The surface that this antibody covers is a mixed patch: aromatic and greasy residues in strands, bordered by loops rich in positively charged lysine and arginine. It belongs to an mRNA interferase from the Parcubacteria group, a member of a family of enzymes that cut messenger RNA. Every structure and every change in binding described here was computed by a model; none was measured in a laboratory.

Target, mRNA interferase: MQQGEIWFADLNPTKGSEQIGKRPVVIISGDTLNNTLPIVIIVPITSKIKSYPTCVLLSASKMNGLKKDFEAVPFQIRAIAKKRLANRIGHITEEELREILKGLFLVLTH
Starting antibody, heavy chain (HC) then light chain (LC): VH: EVKLHQSGAELVNPGASVKISCKAPGYAFKYTYTEWVKQRPGHGLEWIGEIDPEEGDTNYNEKFKDKATFTADTSSNTAYMQLSSLTSDDSAVYYCAKSSFLYWGQGTTVTVSS VL: DIELTQSPSSMYASLGERVTITCKASQDIKKYLNWFQQKPGKSPKTLIYHADYLQDGVPSRFSGSGSGQDYSLIISSLEFEDMGIYYCLQDYKLPLTFGGGTKLELK

Modelled complex:
């Protein structure tokens, strides 16, 4: 589990339904945390594009495994247990990661 | 882990059709293309095409556009490939894959009898 | 269509040996290159995606490199379970195309 990976994650308060409980997320925590703690820090992604300030477009590609464009939503940042991660589906670009971190910085300082 | 389950082996007559299924977990089904791949005995791998299982959009390899037809059923989280007008050249193992080939089905063997 | 040329088509190697398999594309594919392992009677298993990202659950002795038209799969220290056939795939442009395969056998 490395920074920039896209995973399906169970974000429900209880054990999630395999049919509707898992959502795609991006791991944004640095690999020091990722390698040492039983948690990761994630930003959810959504296919419902609204283009709010700080949200980052993830263009569909074979690298990220998405069939259509998604938007990362930095203001929905959360820590989750690693056991909530089901499967990796791809990886974002370095530029996309930089833009997500920039959006998060703006969310936290303004 | 994403587990893709394909339908069982098929023994069919020349000229017939066969429909292969590929079931994914619901959370995995709609977010990625479903890919279809052919492998003949002693041959390499050939990409047949792909389907957006949510909206039904397809991309076919030109070599297979008159052989294969893709459909998907979101209520059952199952994608389908129908192969028509079967010949001995269609005897192969067929795979589905998802998330840009990060996950593969177990394969479906189709044997076209003489 | 983008052609992928794998080299070698087959090879023998000893346990602990460093193994390199190459894949050359007929045009720049922008690192949209994946590597798979297939053992007899099994489905292909993804090792590397987007030239150099290691798939979850794949041993760290596997690595990928390359850009443009030239790509490599590297096994740093060959293990017995690494025997099988290795394929590359480009997913830069439709139609997606596979390399011809490289059969890796124990000496």
């Amino acid at each position: 589990m490395q920074q920039g990976e896209i995973w399906f994650a169970d974000l429900n308060p209880t054990k999630g339904s395999e049919q509707i409980g898992k959502r795609p997320v991006v791991i944004i925590s640095g690999d020091t945390l990722n390698n040492t703690l039983p948690i990761v820090i994630i930003v959810p992604i959504t296919s419902k594009i609204k283009s709010y300030p700080t949200c980052v477009l993830l263009s569909a590609s074979k690298m990220n495994g998405l069939k259509k464009d998604f938007e990362a939503v930095p203001f929905q940042i959360r820590a989750i247990a690693k056991k909530r991660l089901a499967n990796r589906i791809g990886h974002i670009t370095e530029e996309e990661l930089r833009e997500i971190l920039k959006g998060l910085f703006l969310v936290l300082t303004h | 882990e994403v587990k893709l389950h394909q339908s069982g082996a098929e023994l069919v007559n020349p000229g017939a059709s066969v429909k292969i299924s590929c079931k994914a977990p619901g959370y995995a089904f709609k977010y990625t293309y479903t890919e279809w791949v052919k492998q003949r005995p002693g041959h390499g791998l050939e990409w047949i095409g792909e389907i957006d299982p949510e909206e039904g959009d397809t991309n076919y390899n030109e070599k297979f556009k008159d052989k294969a037809t893709f459909t998907a059923d979101t209520s059952s989280n199952t994608a389908y490939m129908q192969l028509s007008s079967l010949t001995s050249d269609d005897s192969a193992v067929y795979y589905c894959a998802k998330s840009s080939f990060l996950y593969w089905g177990q394969g479906t063997t189709v044997t076209v009898s003489s | 269509d983008i052609e992928l040329t794998q080299s070698p088509s087959s090879m023998y190697a000893s346990l602990g040996e460093r193994v390199t398999i190459t894949c050359k594309a007929s045009q720049d594919i922008k690192k949209y290159l994946n590597w798979f392992q297939q053992k007899p009677g099994k489905s292909p298993k993804t090792l590397i995606y987007h030239a150099d990202y290691l798939q979850d659950g794949v041993p760290s002795r596997f690595s990928g490199s390359g850009s443009g038209q030239d790509y490599s799969l590297i096994i740093s220290s060959l293990e017995f379970e690494d025997m099988g056939i290795y394929y590359c795939l480009q997913d830069y442009k439709l139609p997606l195309t596979f390399g011809g395969g490289t059969k890796l056998e124990l000496k």

Residues are numbered sequentially along each chain. In the starting model, the HC supplied most of the contacts. In CDR-H1, Y31 lay against target F8, P24 and F70, while E35 and, from CDR-H2, E50 formed salt bridges with target K62. D52 and E54 in CDR-H2 did the same with target K67, and E54 also reached K68. CDR-H3 covered target I89, K62 and R88. The LC closed over target M63, R88 and H91. Each candidate below carried two swaps made on the current lead, which at the outset was the starting antibody.

The first candidate combined HC G26->R, in CDR-H1, with HC S100->Y, in CDR-H3. It scored far below the starting antibody, which remained the current lead. G26 had made only marginal contact with target Q19, whereas the S100 side chain hydrogen-bonded to the backbone of target K62. The model could not place either new side chain reliably. Both are much larger than what they replaced, so crowding is a possible reason, but the pair cannot be separated.

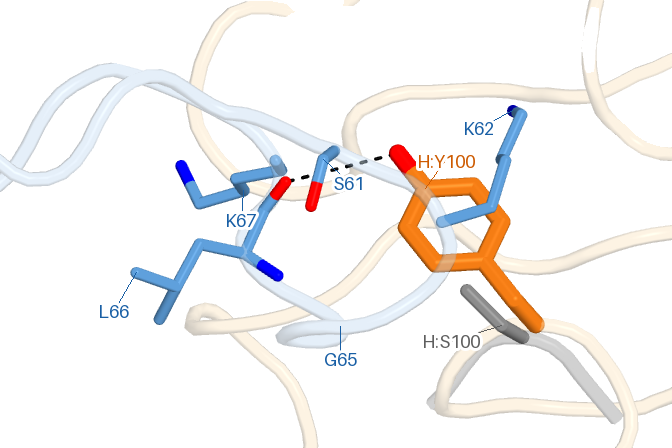
HC S100->Y near target K62, G65 and K67, with the old side chain in gray, the new one in orange and the target in blue. Dashes in these pictures mark polar contacts in a single prediction; the description keeps to bonds found in a majority of the models.

The next candidate joined HC A28->E, in CDR-H1, with LC D91->L, in CDR-L3. It was predicted to strengthen binding and became the current lead. E28 still touched target F8, as A28 had, and L91 still touched target K62, as D91 had. A backbone hydrogen bond from HC V2 to target N87 disappeared. The listed contacts therefore do not explain the gain. An added negative charge may suit a surface this rich in lysine, though the loss of D91 cuts the other way.

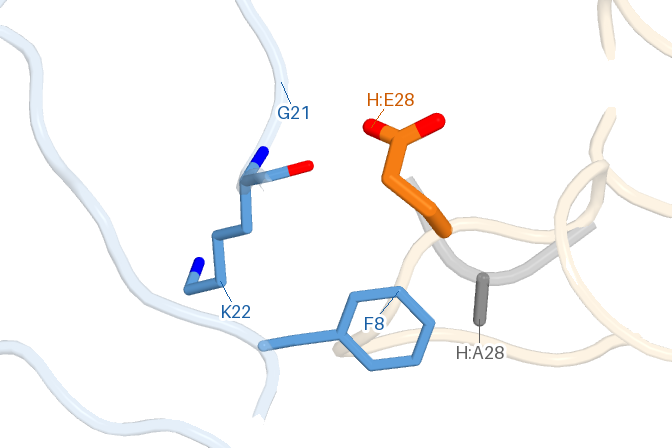
HC A28->E beside target F8, G21 and K22.

On that lead, HC Y33->L, in CDR-H1, was tried with LC Y53->R, in CDR-L2. By the score this candidate was superior, and both swaps were carried forward. L33 kept the contact with target K67 that Y33 had made. R53 gave up target M63 but stayed against H91 and gained a hydrogen bond to it. Nearby, LC Y49 now hydrogen-bonded to target R88, and LC L96 touched K62. The new polar contact at H91 may have helped, but neither swap can claim the credit alone.

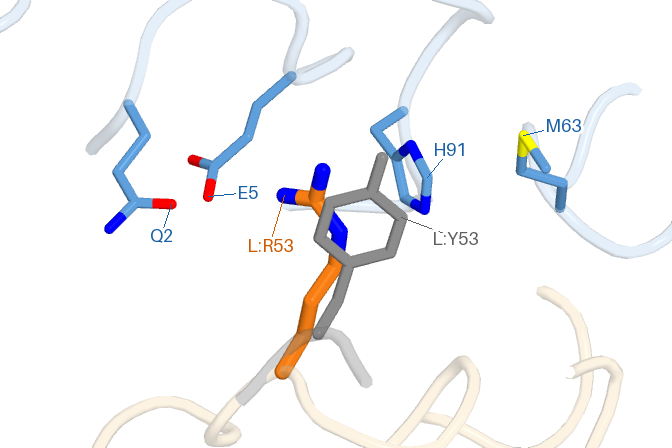
LC Y53->R near target M63 and H91, with Q2 and E5 also drawn.

Another candidate changed two neighbors in CDR-H3, HC S99->T and HC S100->R. It was predicted to weaken binding greatly, so the current lead stood. S99 had rested against target I89, and S100 had held the backbone of target K62. Neither replacement could be positioned with confidence. R100 would bring a positive charge toward the positively charged K62, a plausible source of trouble, while the share owed to T99 is unknown.

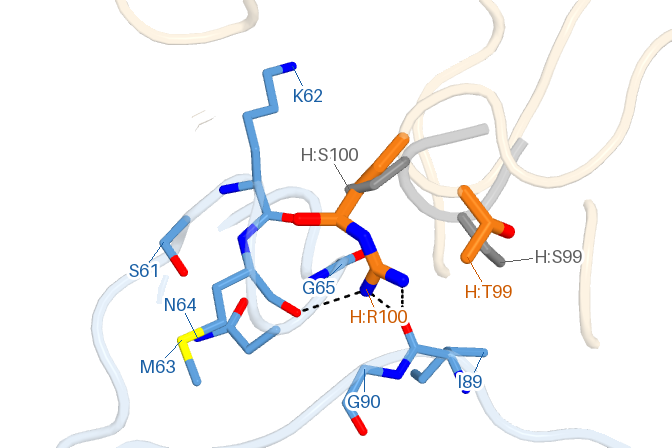
HC S99->T and S100->R near target K62, I89 and G90.

Two recently changed positions were then revisited, with HC L33->A and LC R53->P. The result scored far below the current lead and was set aside. A33 kept only a trace of the contact with target K67, and P53 had no lasting contact in place of R53's hydrogen bond to H91. The LC L54 backbone bond to target R88 and the L96 contact with K62 went too. Both new side chains are smaller, and proline's cannot hydrogen-bond, which fits the lost contacts.

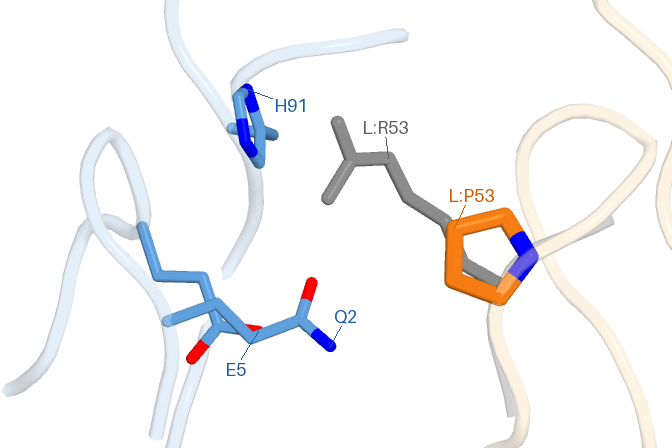
LC R53->P near target H91, with Q2 and E5 also drawn.

In CDR-H3, HC S100->T was paired with HC L102->A. This candidate was inferior by the score, though not by the widest margins seen so far, and the current lead was kept. T100 still touched target K62 but no longer bonded to its backbone. A102 lost L102's contact with target I89, leaving a faint one with R88. HC Y31 also lost its backbone-to-backbone bond with target K67, while HC Y27 gained a hydrogen bond to N87. Alanine's small side chain probably left I89 less well covered.

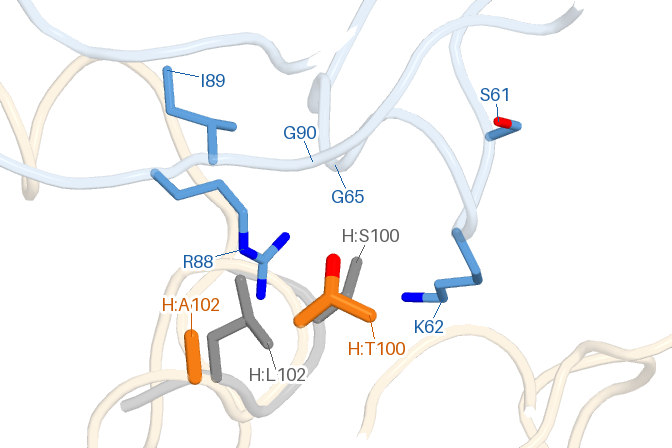
HC S100->T and L102->A near target K62, R88 and I89.

The following candidate held HC Y103->N, in CDR-H3, and LC D56->W, in CDR-L2. It scored below the current lead and was not adopted. Y103 had lain against target N87 and R88 and hydrogen-bonded to the R88 backbone; N103 made only slight contact with either. D56 had formed a salt bridge with R88, whereas W56 turned to target W7. The new aromatic contact came at the price of a charge pair, and a broad ring was lost at 103, so both swaps are plausible contributors.

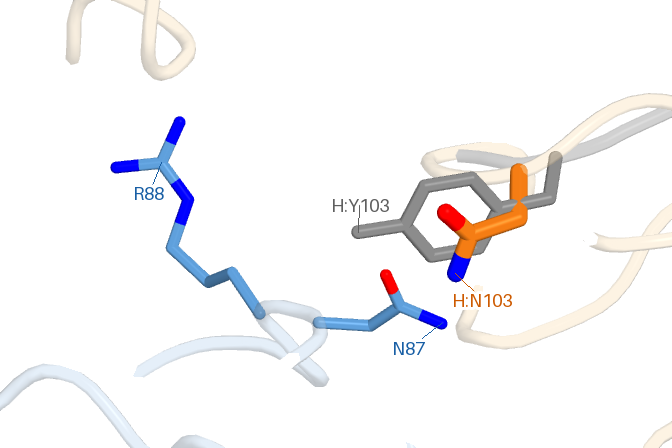
HC Y103->N near target N87 and R88.

HC Y31->P, in CDR-H1, came next, together with HC S100->Y, in CDR-H3. Binding was predicted to weaken greatly, and the current lead did not change. P31 kept target F8 but lost P24, F70 and the backbone bond with K67. Y100 reached target K62 and G65 without S100's bond to the K62 backbone. Salt bridges from HC E35 and E50 to K62 vanished as well. Losing an aromatic ring among greasy residues is one likely cost, alongside the disturbance around K62.

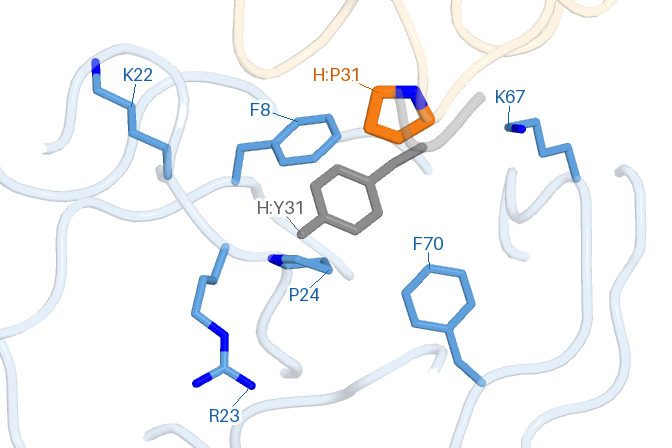
HC Y31->P near target F8, P24, K67 and F70.

HC Y27->E, in CDR-H1, was combined with LC Y49->D, a framework position beside CDR-L2. The candidate scored below the current lead, which was retained. E27 touched only target F8, where Y27 had also covered K22 and A86. D49 replaced Y49's hydrogen bond to target R88 with a salt bridge. Elsewhere, HC L102 lost I89, HC Y103 lost N87, and LC L54 lost its backbone bond to R88. The smaller, charged E27 probably covered the greasy part of the patch less well.

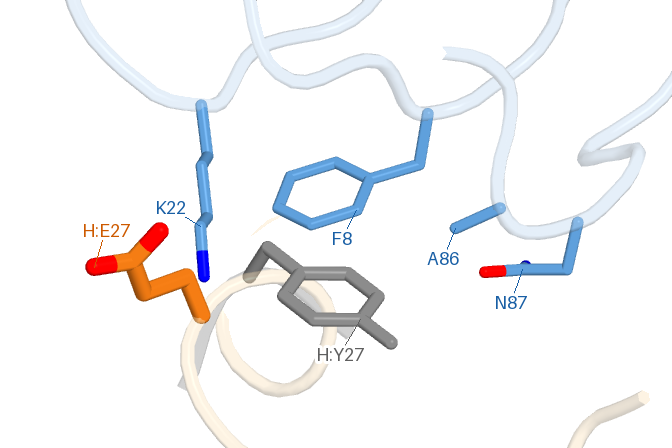
HC Y27->E near target F8, K22, A86 and N87.

LC Y49->D was tried again on the same lead, now with HC K30->Y in CDR-H1. This candidate was predicted to strengthen binding and became the new current lead. The backbone at position 30 still hydrogen-bonded to target K67, and D49 again formed its salt bridge with R88. HC L102 gained contact with R88, while LC L54 and D56 lost their bonds to it. The swaps removed a positive charge near K67 and added a negative one beside R88, which may explain the gain. The comparison also shows that Y49->D did not by itself doom the previous candidate.

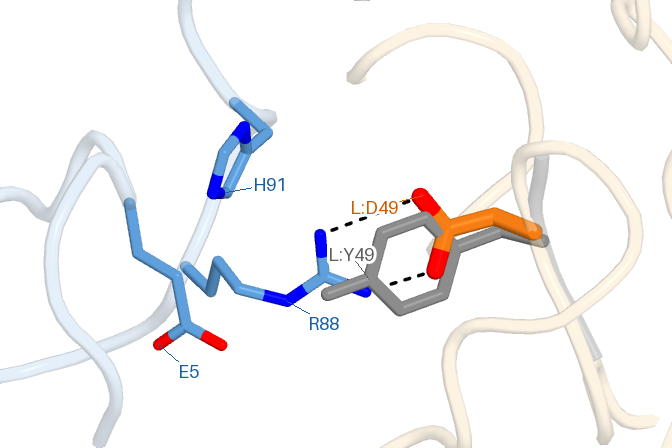
LC Y49->D near target E5, R88 and H91.

HC Y31->W then entered CDR-H1 alongside HC S100->Q in CDR-H3. The pair scored far below the current lead and was dropped. W31 kept target F8 and F70 but lost P24 and the backbone bond with K67. Q100 touched target K62 and G65, again without the bond to the K62 backbone. Being aromatic was evidently not enough at position 31; tryptophan's larger size may have disturbed the fit, though Q100 could share the blame.

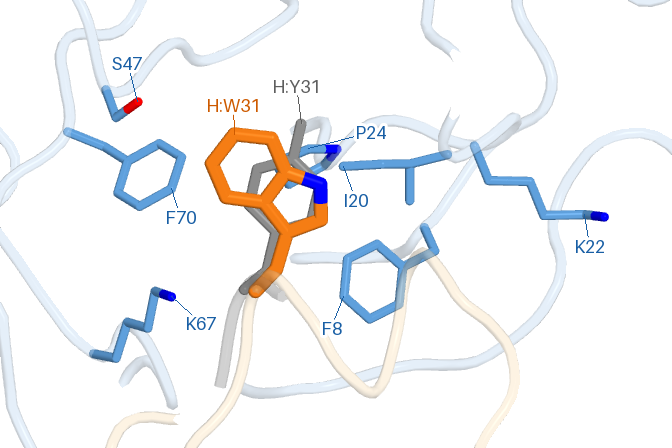
HC Y31->W near target F8, P24, K67 and F70.

A candidate with HC E54->D, in CDR-H2, and HC S99->D, in CDR-H3, followed. By the score it was greatly inferior, leaving the current lead in place. E54 had paired with both target K67 and K68; D54 kept only K67, as might be expected of a shorter acid. D99 gained a hydrogen bond to target N87 and still touched I89, but HC T32 lost I89 and HC Y103 lost R88. A charge set against greasy I89 may also have been unfavorable.

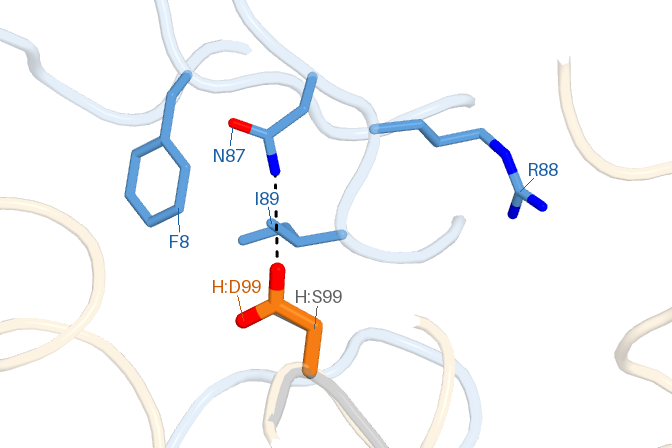
HC S99->D near target F8, N87, R88 and I89.

On the light chain, LC D49->Y restored the original residue while LC Q55->D changed its neighbor in CDR-L2. The candidate was predicted to weaken binding, so D49 and Q55 stayed. On paper its contacts looked richer: Y49 hydrogen-bonded to target E5 and R88 and touched H91, while D55 and D56 both formed salt bridges with R88. Only HC L102's contact with R88 was lost. The contacts do not explain this result.

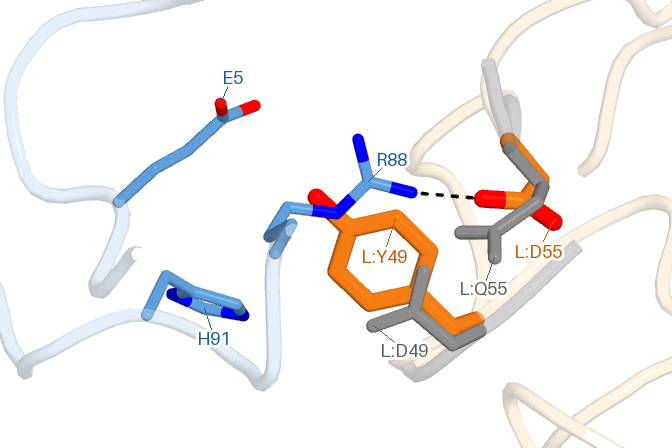
LC D49->Y and Q55->D near target E5, R88 and H91.

HC T32->G, in CDR-H1, was joined by HC Y103->D, in CDR-H3. The outcome was a score far below the current lead, which went unchanged. T32 had touched target I89, but G32 only grazed K67. D103 hydrogen-bonded to target N87 and lost both the contact with R88 and the bond to its backbone. HC E55 lost its salt bridge with K68, and HC S100 and LC L96 no longer touched K62. Glycine has no side chain to cover I89, and aspartate lacks tyrosine's ring, so both may have contributed.

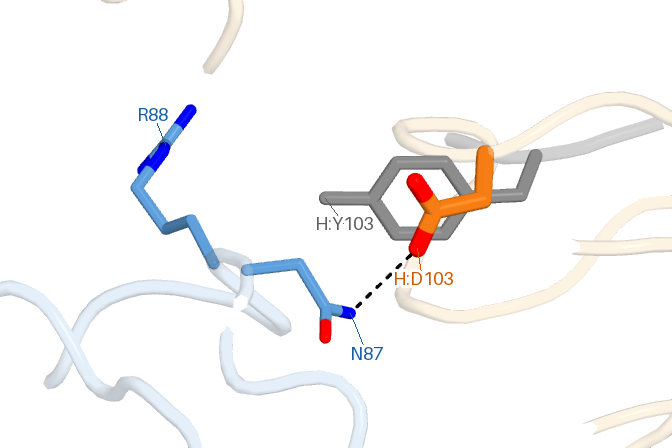
HC Y103->D near target N87 and R88.

HC Y31->F, in CDR-H1, was tested with HC L102->D, in CDR-H3. This candidate was predicted to bind far more weakly than the current lead and was rejected. F31 retained target F8, P24 and F70, but the backbone bond with K67 was gone. D102 formed a salt bridge with target R88 and lost I89. LC D56 also came close to target E5, which carries the same negative charge. Trading a greasy side chain for a charged one beside I89 is a likely part of the cost.

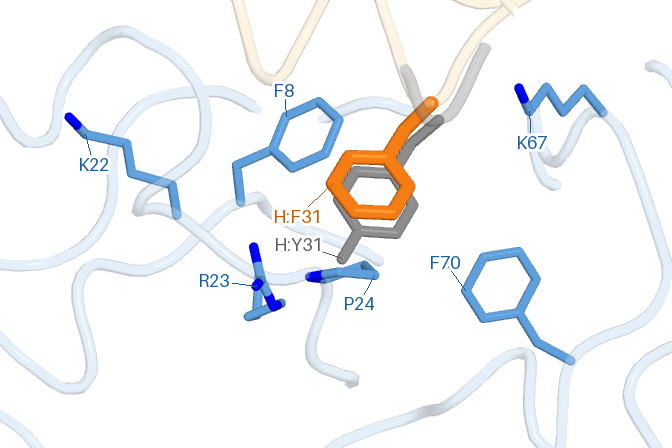
HC Y31->F near target F8, P24, K67 and F70.

HC Y31->S, in CDR-H1, was matched with LC D56->N, in CDR-L2. It scored far below the current lead, which again stood. S31 touched only target F8, losing P24, F70 and the backbone bond with K67. D56 had lain against target W7, but N56 had just a faint contact with M1. HC E55 also lost its salt bridge with K68. Serine is too small to replace tyrosine's ring, the simplest explanation for the contacts lost at 31.

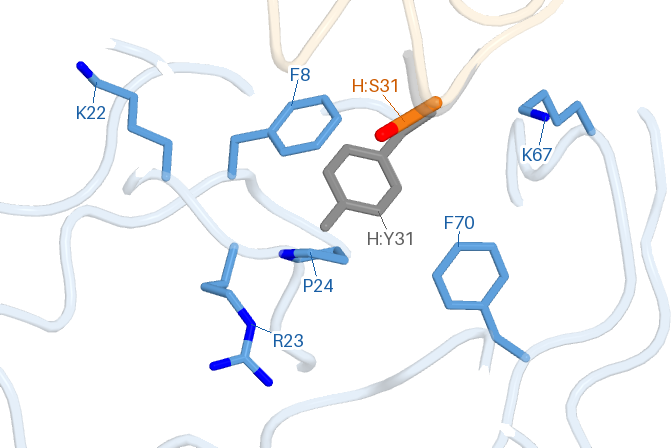
HC Y31->S near target F8, P24, K67 and F70.

That was the last candidate. The best overall was the one that introduced HC K30->Y and LC Y49->D. It also carried HC A28->E and Y33->L, with LC D91->L and Y53->R, and it scored far above the starting antibody.

Best design, HC then LC: VH: EVKLHQSGAELVNPGASVKISCKAPGYEFYYTLTEWVKQRPGHGLEWIGEIDPEEGDTNYNEKFKDKATFTADTSSNTAYMQLSSLTSDDSAVYYCAKSSFLYWGQGTTVTVSS VL: DIELTQSPSSMYASLGERVTITCKASQDIKKYLNWFQQKPGKSPKTLIDHADRLQDGVPSRFSGSGSGQDYSLIISSLEFEDMGIYYCLQLYKLPLTFGGGTKLELK

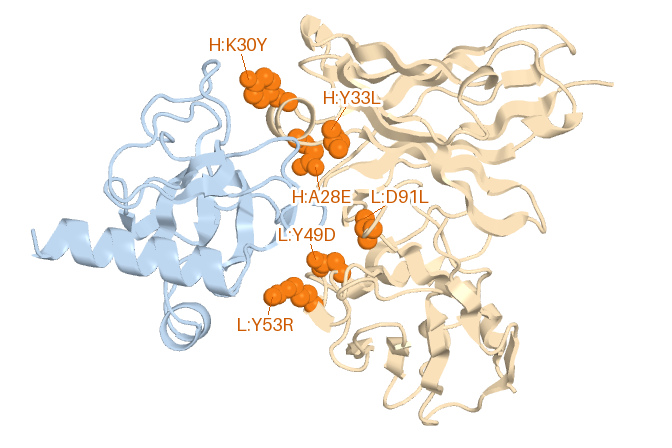
The whole final complex, with the target in pale blue, the antibody in pale orange and the side chains that differ from the start shown as orange spheres.

What do the predictions favor against this target? At HC 31, keep tyrosine, against F8, P24 and F70: proline, tryptophan, phenylalanine and serine all came with large losses, and each lost the backbone bond to K67. At HC 100, keep the small serine that holds the K62 backbone; threonine, glutamine, tyrosine and arginine all came in losing pairs. At HC 103, a tyrosine suits N87 and R88 better than asparagine or aspartate appeared to. Since all these swaps had partners, the patterns are suggestive, not proof.

Around I89, the predictions favor a greasy side chain at HC 102 and caution at HC 99 and 32. At HC 33, leucine was accepted opposite K67 and alanine was not. HC 27 seems to prefer tyrosine to glutamate.

The lysines and R88 call for acids. HC E35, E50, D52 and E54 are well matched to K62, K67 and K68, though only E54 was varied, and its shortening came in a losing pair. LC D49 suits R88, and LC 56 is best left as aspartate. More acid is not always better, as LC Q55->D warns. LC 53 favors arginine, which can bond to H91, over proline.

Avoid, then, bulk or positive charge at HC 100, loss of the ring at HC 31 or 103, and acids placed against I89.